# A minibinder for a Brachybacterium TNase-like protein

The target is a TNase-like domain-containing protein from Brachybacterium.

Target sequence: MAIAPLRALLTLAAFAPLTVACTPLAPTEATTDTAAVDYVLDGDTIEVTDSEGENKRVRLLGINTPELPHDDEPGQCGGEAAAEQLRALLPEGTAIELISDPQADDEDRYGRLLRYVELEDGTDTGAALIAAGYAYAWAPSSEPAPTRTADYEAATATARDAGAGSWRACPDLDQSK

Starting binder sequence: GLTAEEYPRLLFRLQKRAKNDPRGLEPFRRAIEEAKAAGLSSKNVDFYMQVFERLKEKYAAQQ

Predicted starting complex, target first:
């Protein structure tokens, strides 16, 4: 009695390459980095040295201040006062925290870092300028607003209604270009 | 001696010197140690020490 072994049918499975769809993940959390102030350029812009020793320009996120004079253009009402107030908060060499916002770009089209700037004690310098009447809330109209915008808008209204800082002399503070 | 509040301006000047000349590294390091002794916060001291170490590494790589 001879039992012939059943030959299993070998199916040649084609080796399909494994395709891994990698979608780049956008940052979902704020970053915080220490830097030192080199100097204040105007009421919403500073230059810093980062932890690598590199110079960076930082645009204070979520606020705007009147322009300083440059080239042939005269400054706007309140621009020098805003710059002076920011210099008082940020003396040269002051260590600060640069805080990004996941709802905003990391840099603007000029290559400036878009950051909230906080003192070591937690003071939000943009909020302080608004409360003192030297800055106002500002955000691009076509994007989700930066996370602190609602608080900045409320602080702007309070400072304006009180005539704080530059508001009395510069009633069009929030219409700076 | 300077107070802790006065050291940031000195550290700014010495950092700037050290960024342009390796002979500025040791005065910068000493000023960071003095600032620590005067009560500058550990966060600020650690930041400046990190900058110092990065500058030292850059100069060593040029040798």
């Amino acid at each position: 009695m001879a039992i012939a072994p059943l030959r299993a049918l070998l199916t040649l499975a084609a080796f399909a390459p494994l395709t891994v769809a990698c979608t780049p993940l956008a940052p979902t959390e704020a970053t915080t980095d220490t830097a030192a102030v080199d100097y204040v350029l105007d009421g919403d812009t500073i230059e810093v040295t980062d932890s690598e020793g590199e110079n960076k320009r930082v645009r204070l996120l979520g606020i705007n201040t009147p322009e300083l004079p440059h080239d042939d253009e005269p400054g706007q009402c309140g621009g020098e006062a805003a710059a002076e107030q920011l210099r008082a908060l940020l003396p040269e060499g002051t260590a600060i925290e640069l805080i990004s916002d996941p709802q905003a770009d990391d840099e603007d089209r000029y290559g400036r870092l878009l950051r909230y700037v906080e003192l070591e004690d937690g003071t939000d310098t943009g909020a302080a300028l608004i409360a003192a009447g030297y800055a106002y809330a500002w955000a691009p109209s076509s994007e989700p607003a930066p996370t602190r915008t609602a608080d900045y808008e409320a602080a702007t209204a309070t400072a304006r209604d009180a005539g704080a800082g530059s508001w009395r002399a510069c009633p069009d503070l929030d219409q700076s270009k | 001696g300077l107070t802790a509040e006065e050291y940031p301006r000195l550290l700014f000047r010495l950092q700037k010197r050290a960024k342009n000349d390796p002979r500025g590294l040791e005065p910068f390091r000493r000023a960071i140690e003095e600032a620590k002794a005067a009560g500058l916060s550990s966060k600020n001291v650690d930041f400046y020490m990190q900058v110092f170490e990065r500058l030292k590494e850059k100069y060593a790589a040029q040798q």

Every structure and binding change here is a computer prediction, and none has been measured.

## Along the binder's helix 3

Trial 1. In helix 3, N44 rests on the target's A95 and hydrogen-bonds to its E120, while Q50 lies against its S51. What do N44L and Q50R do together?

Prediction: The modelled interface deteriorates, so the starting design remains the parent sequence. L44 touches A95 and E120 but cannot form the hydrogen bond, and R50 only grazes S51. The binder also loses contacts from P8 to the target's G93 and from S41 to its E120. Weaker polar anchoring may be responsible, though neither swap can be blamed individually.

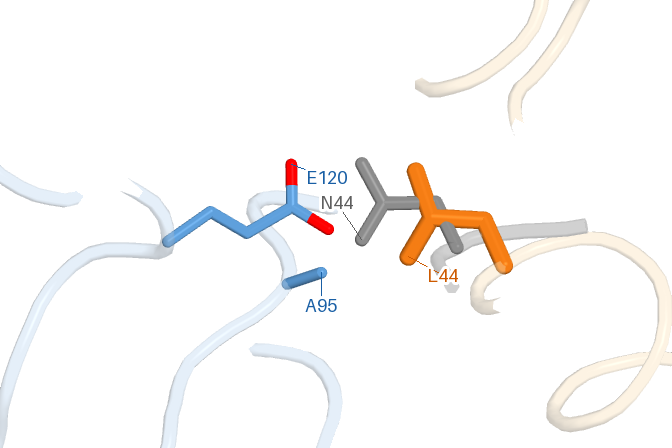
N44L beside the target's A95 and E120, with the old side chain gray, the new one orange and target residues blue. Throughout, dashed lines are the polar contacts of just the one model drawn; the description keeps to bonds found in a majority of the models.

Trial 2. The binder's V51, also in helix 3, sits against the target's S51. How does V51R fare?

Prediction: Predicted affinity decreases sharply, and the swap is dropped. The variant has no reliable modelled pose, so its contacts are unknown. A long, charged arginine probably does not fit where a compact valine meets the target.

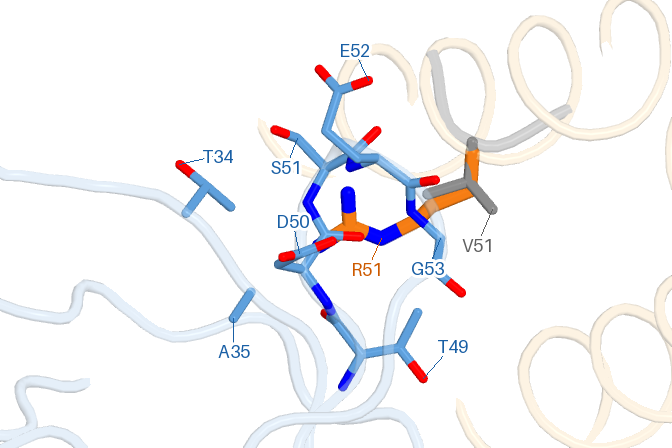
V51R laid onto the earlier design's pose, near the target's T49, D50, S51 and E52.

Trial 3. Farther along helix 3, Y59 makes no lasting contact with the target. What is the effect of Y59H?

Prediction: The variant is a better predicted binder and becomes the parent sequence. H59 has no consistent target contact either, and the binder's K19 loses a hydrogen bond to the target's T49. The contacts do not explain the gain.

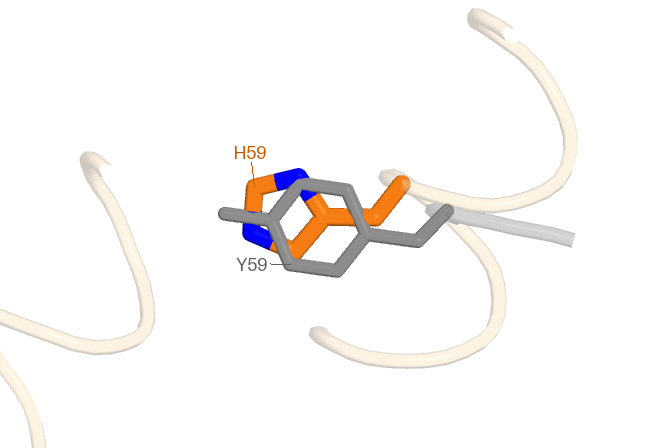
Y59H, with no target residue close enough to be drawn.

Trial 4. R54 in helix 3 lies against the target's E52 and forms a salt bridge with it. What follows from R54Q?

Prediction: The swap is predicted to be severely damaging and is not kept. Q54 still touches E52 but without a salt bridge, and the binder's F12 loses contact with the target's Y39. It is tempting to blame the missing charge, but these changes do not establish why the drop is so large.

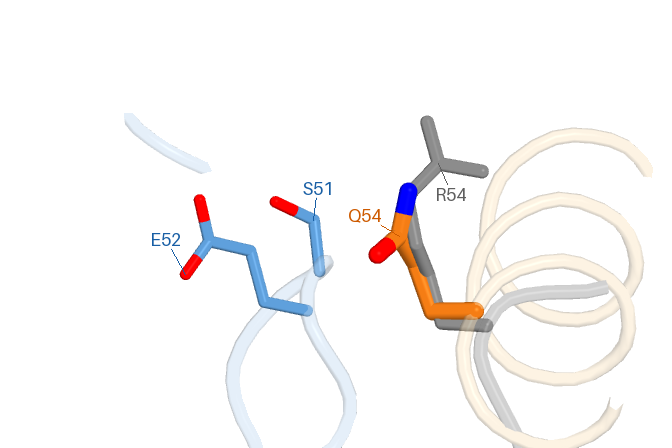
R54Q beside the target's S51 and E52.

## Helix 1 and the target's acidic residues

Trial 5. K19 in helix 1 hydrogen-bonds to the backbone of the target's G53. What happens with K19D?

Prediction: This is a poorer predicted binder, so K19 stays. D19 finds no stable partner. The binder's V51 gains contact with the target's T49, but its K58 loses both a hydrogen bond to the target's E52 backbone and a salt bridge to the target's E54. Aspartate is short, cannot replace lysine as a hydrogen-bond donor, and is probably repelled by this acidic stretch.

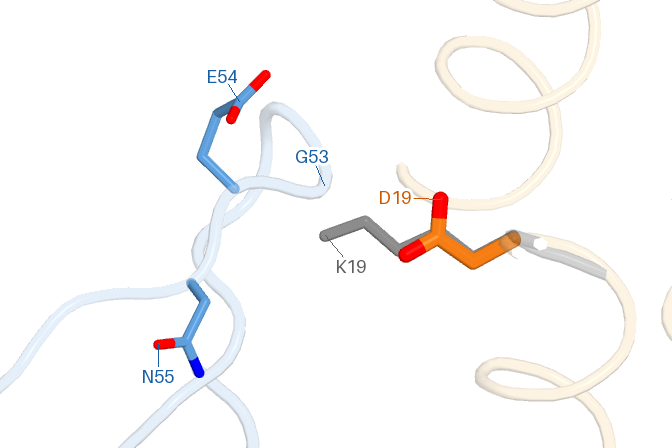
K19D near the target's G53, E54 and N55.

Trial 6. In helix 1, P8 touches the target's G93, and F12 lies across its D38, Y39 and E92. How does the pair P8I and F12L perform?

Prediction: The modelled interface deteriorates greatly, and both swaps are discarded. No dependable pose emerges. Two branched side chains may fit this surface badly, but the trial cannot separate their effects.

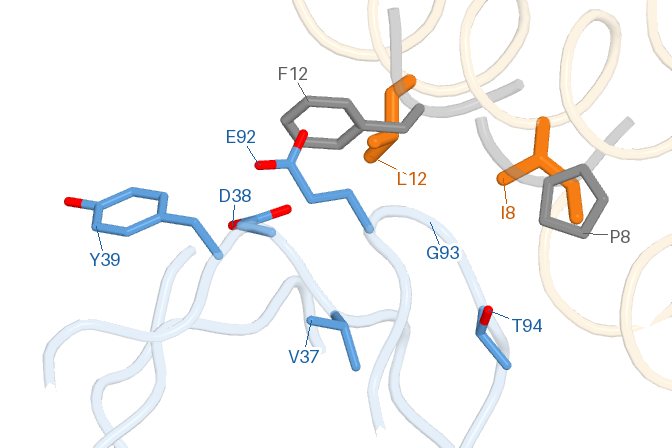
P8I and F12L near the target's D38, Y39, E92 and G93.

Trial 7. The parent sequence still has F12 against the target's D38, Y39 and E92. What does F12M do?

Prediction: Predicted affinity increases, and M12 is carried forward. Methionine gives up the target's Y39, keeps D38 and E92, and reaches A36, T49 and G93. Elsewhere, the binder's R9 meets the target's E92, K19 forms a salt bridge with the target's E54, and K43 settles against the target's E120. A flexible, unbranched side chain probably follows this surface more closely than a rigid ring does.

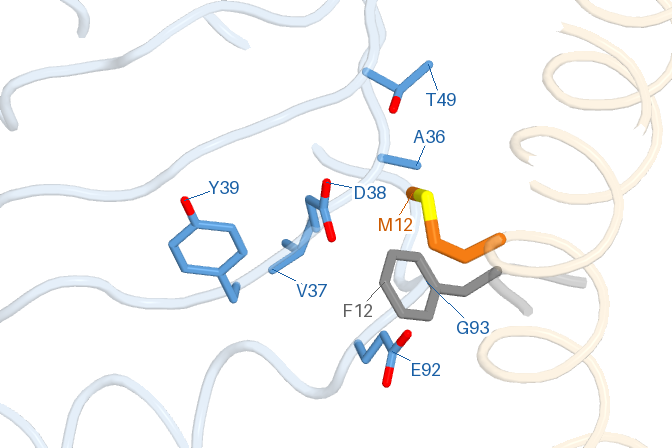
F12M among the target's A36, D38, Y39, T49, E92 and G93.

Trial 8. R13 in helix 1 forms a salt bridge with the target's E92. K43 in helix 3 forms one with the target's E97 and also touches its E120. What comes of combining R13K and K43R?

Prediction: The pair is predicted to be tolerated, with no clear gain, and the parent sequence stands. K13 has no steady target contact, while R43 keeps the salt bridge and lies against both E97 and E120. Either basic residue seems able to serve at 43, although opposing effects of the two swaps could be cancelling.

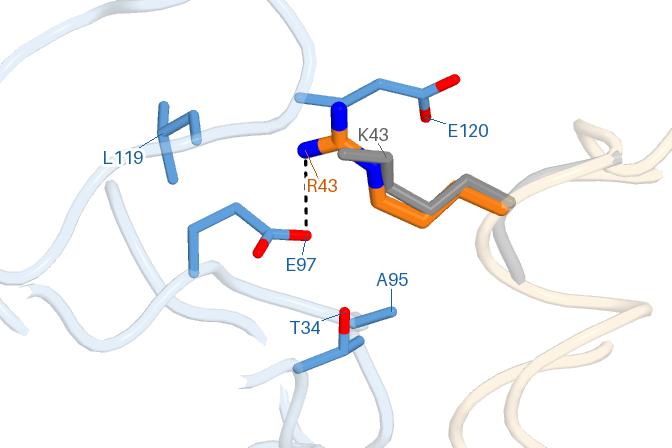
K43R near the target's E97 and E120.

Trial 9. P8 in helix 1 rests on the target's G93. What is the result of P8L?

Prediction: The modelled interface deteriorates, and the parent sequence keeps P8. L8 touches the target's G93 and T94, and the binder's F47 gains its A95. However, the binder's R9 loses the target's E92, and M12 loses both T49 and E92. In this sequence, the larger side chain may win its extra contact at the expense of its neighbours' fit.

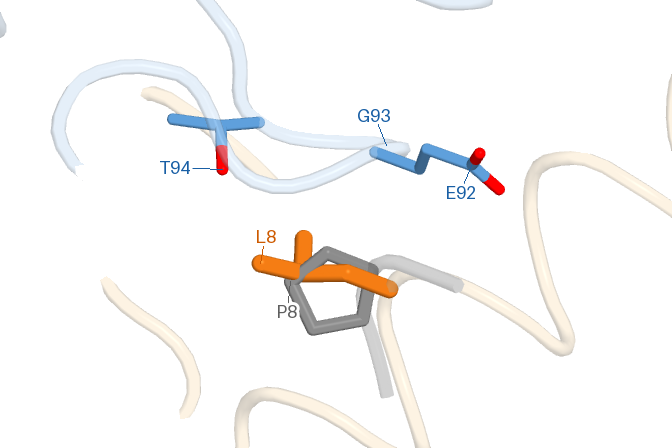
P8L beside the target's E92, G93 and T94.

Trial 10. The binder's R13 still has its salt bridge to the target's E92. What does R13K do alone?

Prediction: Predicted affinity is essentially unchanged, so R13 stays. K13 again makes no lasting contact, suggesting that this salt bridge contributes little. Together with trial 8, this also implies that K43R is roughly neutral.

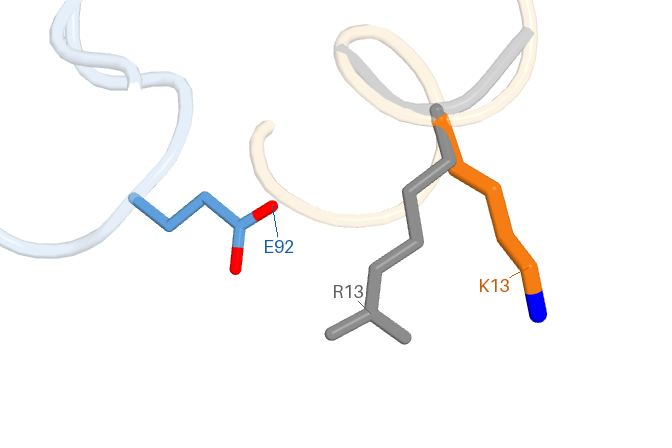
R13K near the target's E92.

## Both helices and the target's loops

Trial 11. Back in helix 3, R54 touches the target's E52 and pairs with its charge. How does R54K compare?

Prediction: The modelled interface holds about level, and the swap is not adopted. K54 preserves both the contact and the salt bridge, so lysine appears to be an adequate substitute.

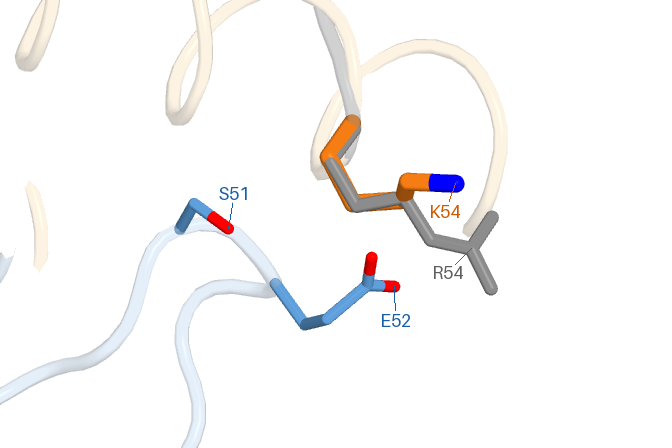
R54K beside the target's S51 and E52.

Trial 12. In helix 1, P8 touches the target's G93 and Q15 hydrogen-bonds to its T49. What happens when P8L is paired with Q15L?

Prediction: The combination is predicted to be advantageous, and both swaps enter the parent sequence. L8 covers the target's G93 and T94, while L15 rests against T49 in place of the hydrogen bond. The binder's E5 gains the target's P91 and F47 gains A95, although M12 loses D38 and N44 no longer packs against A95.

Since P8L alone was damaging on the same parent, adding Q15L is what reverses the predicted outcome. Leucine may suit the methyl group of the target's T49. Q15L is not tested alone, so whether it needs L8 is unknown.

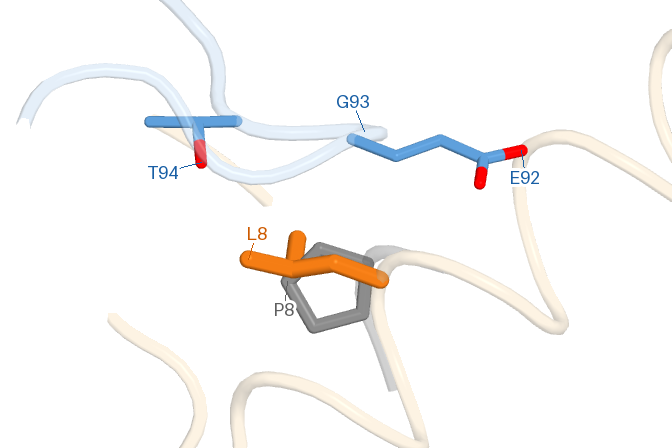
P8L beside the target's E92, G93 and T94.

Trial 13. Near the start of helix 1, E5 now touches the target's P91. What is the effect of E5N?

Prediction: The variant is neither a better nor a poorer predicted binder, and E5 is retained. N5 also touches P91, so the negative charge seems unnecessary here.

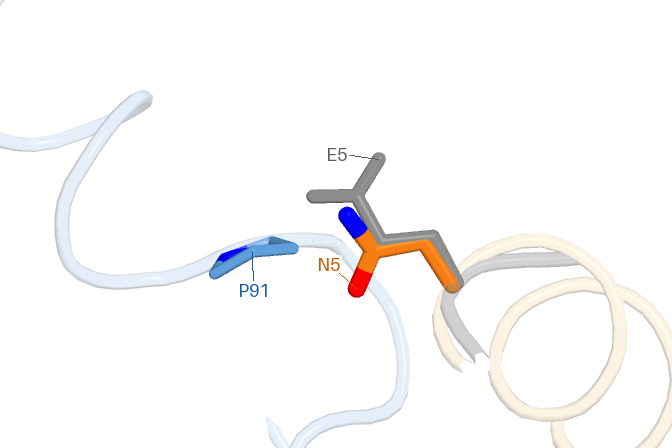
E5N next to the target's P91.

Trial 14. R54 in helix 3 still lies against the target's E52, with a salt bridge between them. What does the charge reversal R54E do?

Prediction: Predicted affinity hardly moves, and the parent sequence is unchanged. The binder's new glutamate touches the target's E52 without a salt bridge. A positive charge is therefore apparently not required, and its loss cannot by itself account for R54Q in trial 4. That trial used an earlier parent, which may matter, but the contacts leave the difference unexplained.

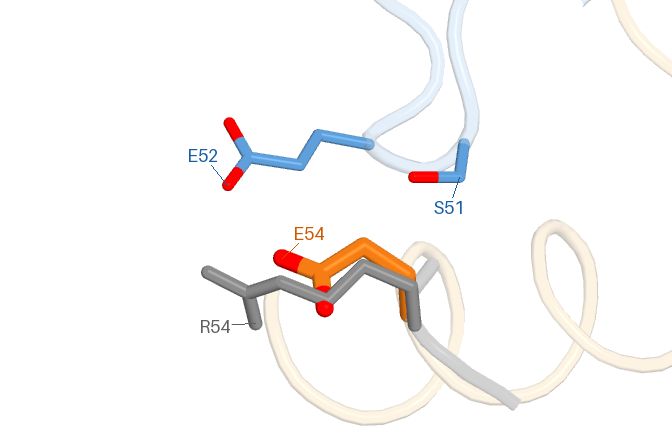
R54E beside the target's S51 and E52.

Trial 15. The binder's E5 in helix 1 lies against the target's P91. How does the aromatic swap E5F fare?

Prediction: It is predicted to be tolerated without benefit and is not kept. F5 rests on P91. Aromatic rings often pack well against proline, but this contact may be too peripheral to matter.

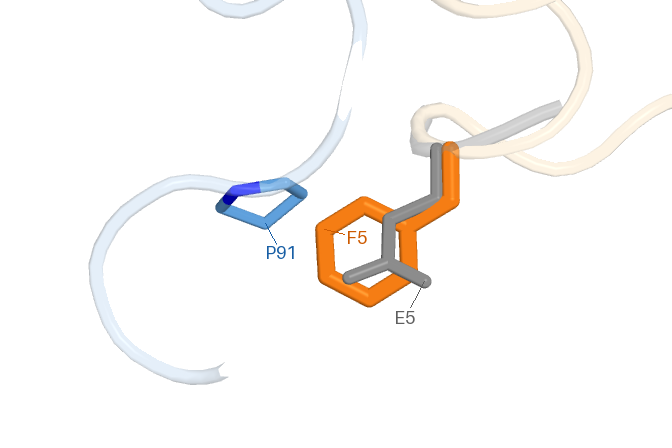
E5F next to the target's P91.

Trial 16. Q50 in helix 3 touches the target's S51. What follows from Q50M?

Prediction: The modelled interface stays much the same, so Q50 remains. M50 makes the same contact, suggesting that a side chain of similar length can do the job without glutamine's amide.

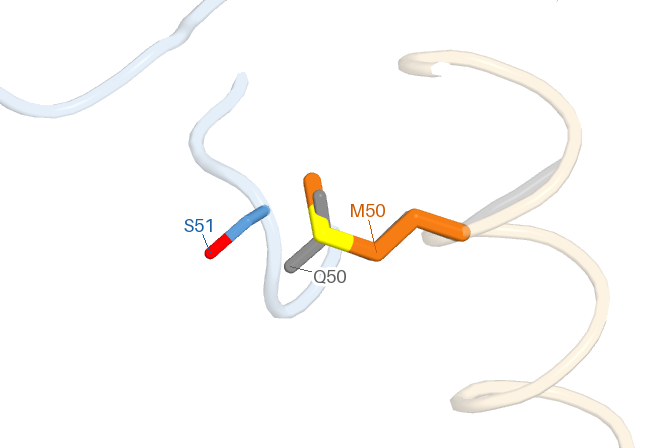
Q50M against the target's S51.

Trial 17. E5G removes the helix 1 side chain that touches the target's P91. What is the outcome?

Prediction: There is no clear change in predicted affinity, and E5 stays. G5 has no consistent target contact. With asparagine, phenylalanine and glycine all tolerated, the P91 contact appears dispensable.

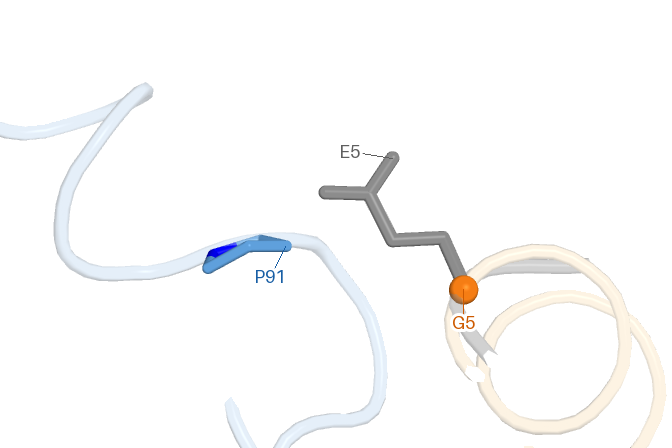
E5G near the target's P91.

Trial 18. N44 in helix 3 now hydrogen-bonds to the backbone of the target's A95. What does N44D do?

Prediction: Predicted affinity decreases, and N44 is kept. D44 still hydrogen-bonds to that backbone, so the contacts alone do not explain the loss. A plausible cause is the new negative charge near the target's E120.

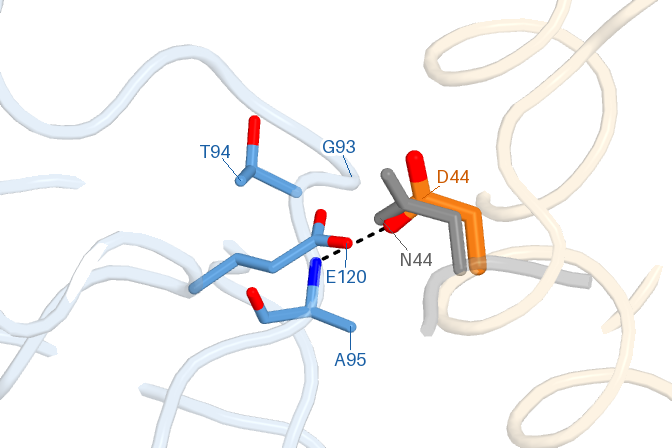
N44D near the target's G93, T94, A95 and E120.

## What the target wants

The best design comes from trial 12 and carries P8L, F12M, Q15L and Y59H. It is a far better predicted binder than the starting design, with a confidently modelled interface.

Final binder sequence: GLTAEEYLRLLMRLLKRAKNDPRGLEPFRRAIEEAKAAGLSSKNVDFYMQVFERLKEKHAAQQ

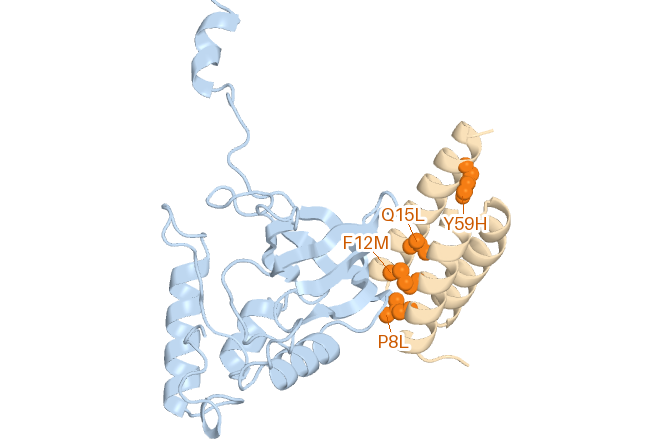
The whole final complex, with the target pale blue, the binder pale orange and side chains that differ from the start shown as orange spheres.

On binder helix 1, the predictions favor flexible, nonpolar M12 over the target's A36, T49 and G93, together with L15 on T49 and L8 on G93 and T94. L8 is favored only in the company of L15. Binder position 19 does better with lysine than aspartate, reaching the target's G53 backbone and E54.

On helix 3, the predictions favor compact V51 against the target's S51, neutral, polar N44 at its A95 backbone, and histidine over tyrosine at 59, for reasons the contacts do not reveal. Lysine or arginine at 43 suits the target's E97. The binder's F47 spans the target's T34 to A36, D50, S51 and A95, while Y48 hydrogen-bonds to its G93 backbone. The binder's K16 and K58 pair with the target's D38 and E54, respectively, and S41 bonds to its E120. These five binder residues are never swapped, so their importance is inferred from contacts alone.

Binder position 5 is permissive, 13 accepts lysine, 50 accepts methionine, and 54 accepts lysine or glutamate. The predictions argue against aspartate at 19 or 44, arginine at 51, glutamine at 54 in the parent where it was tried, and the pairs N44L with Q50R and P8I with F12L.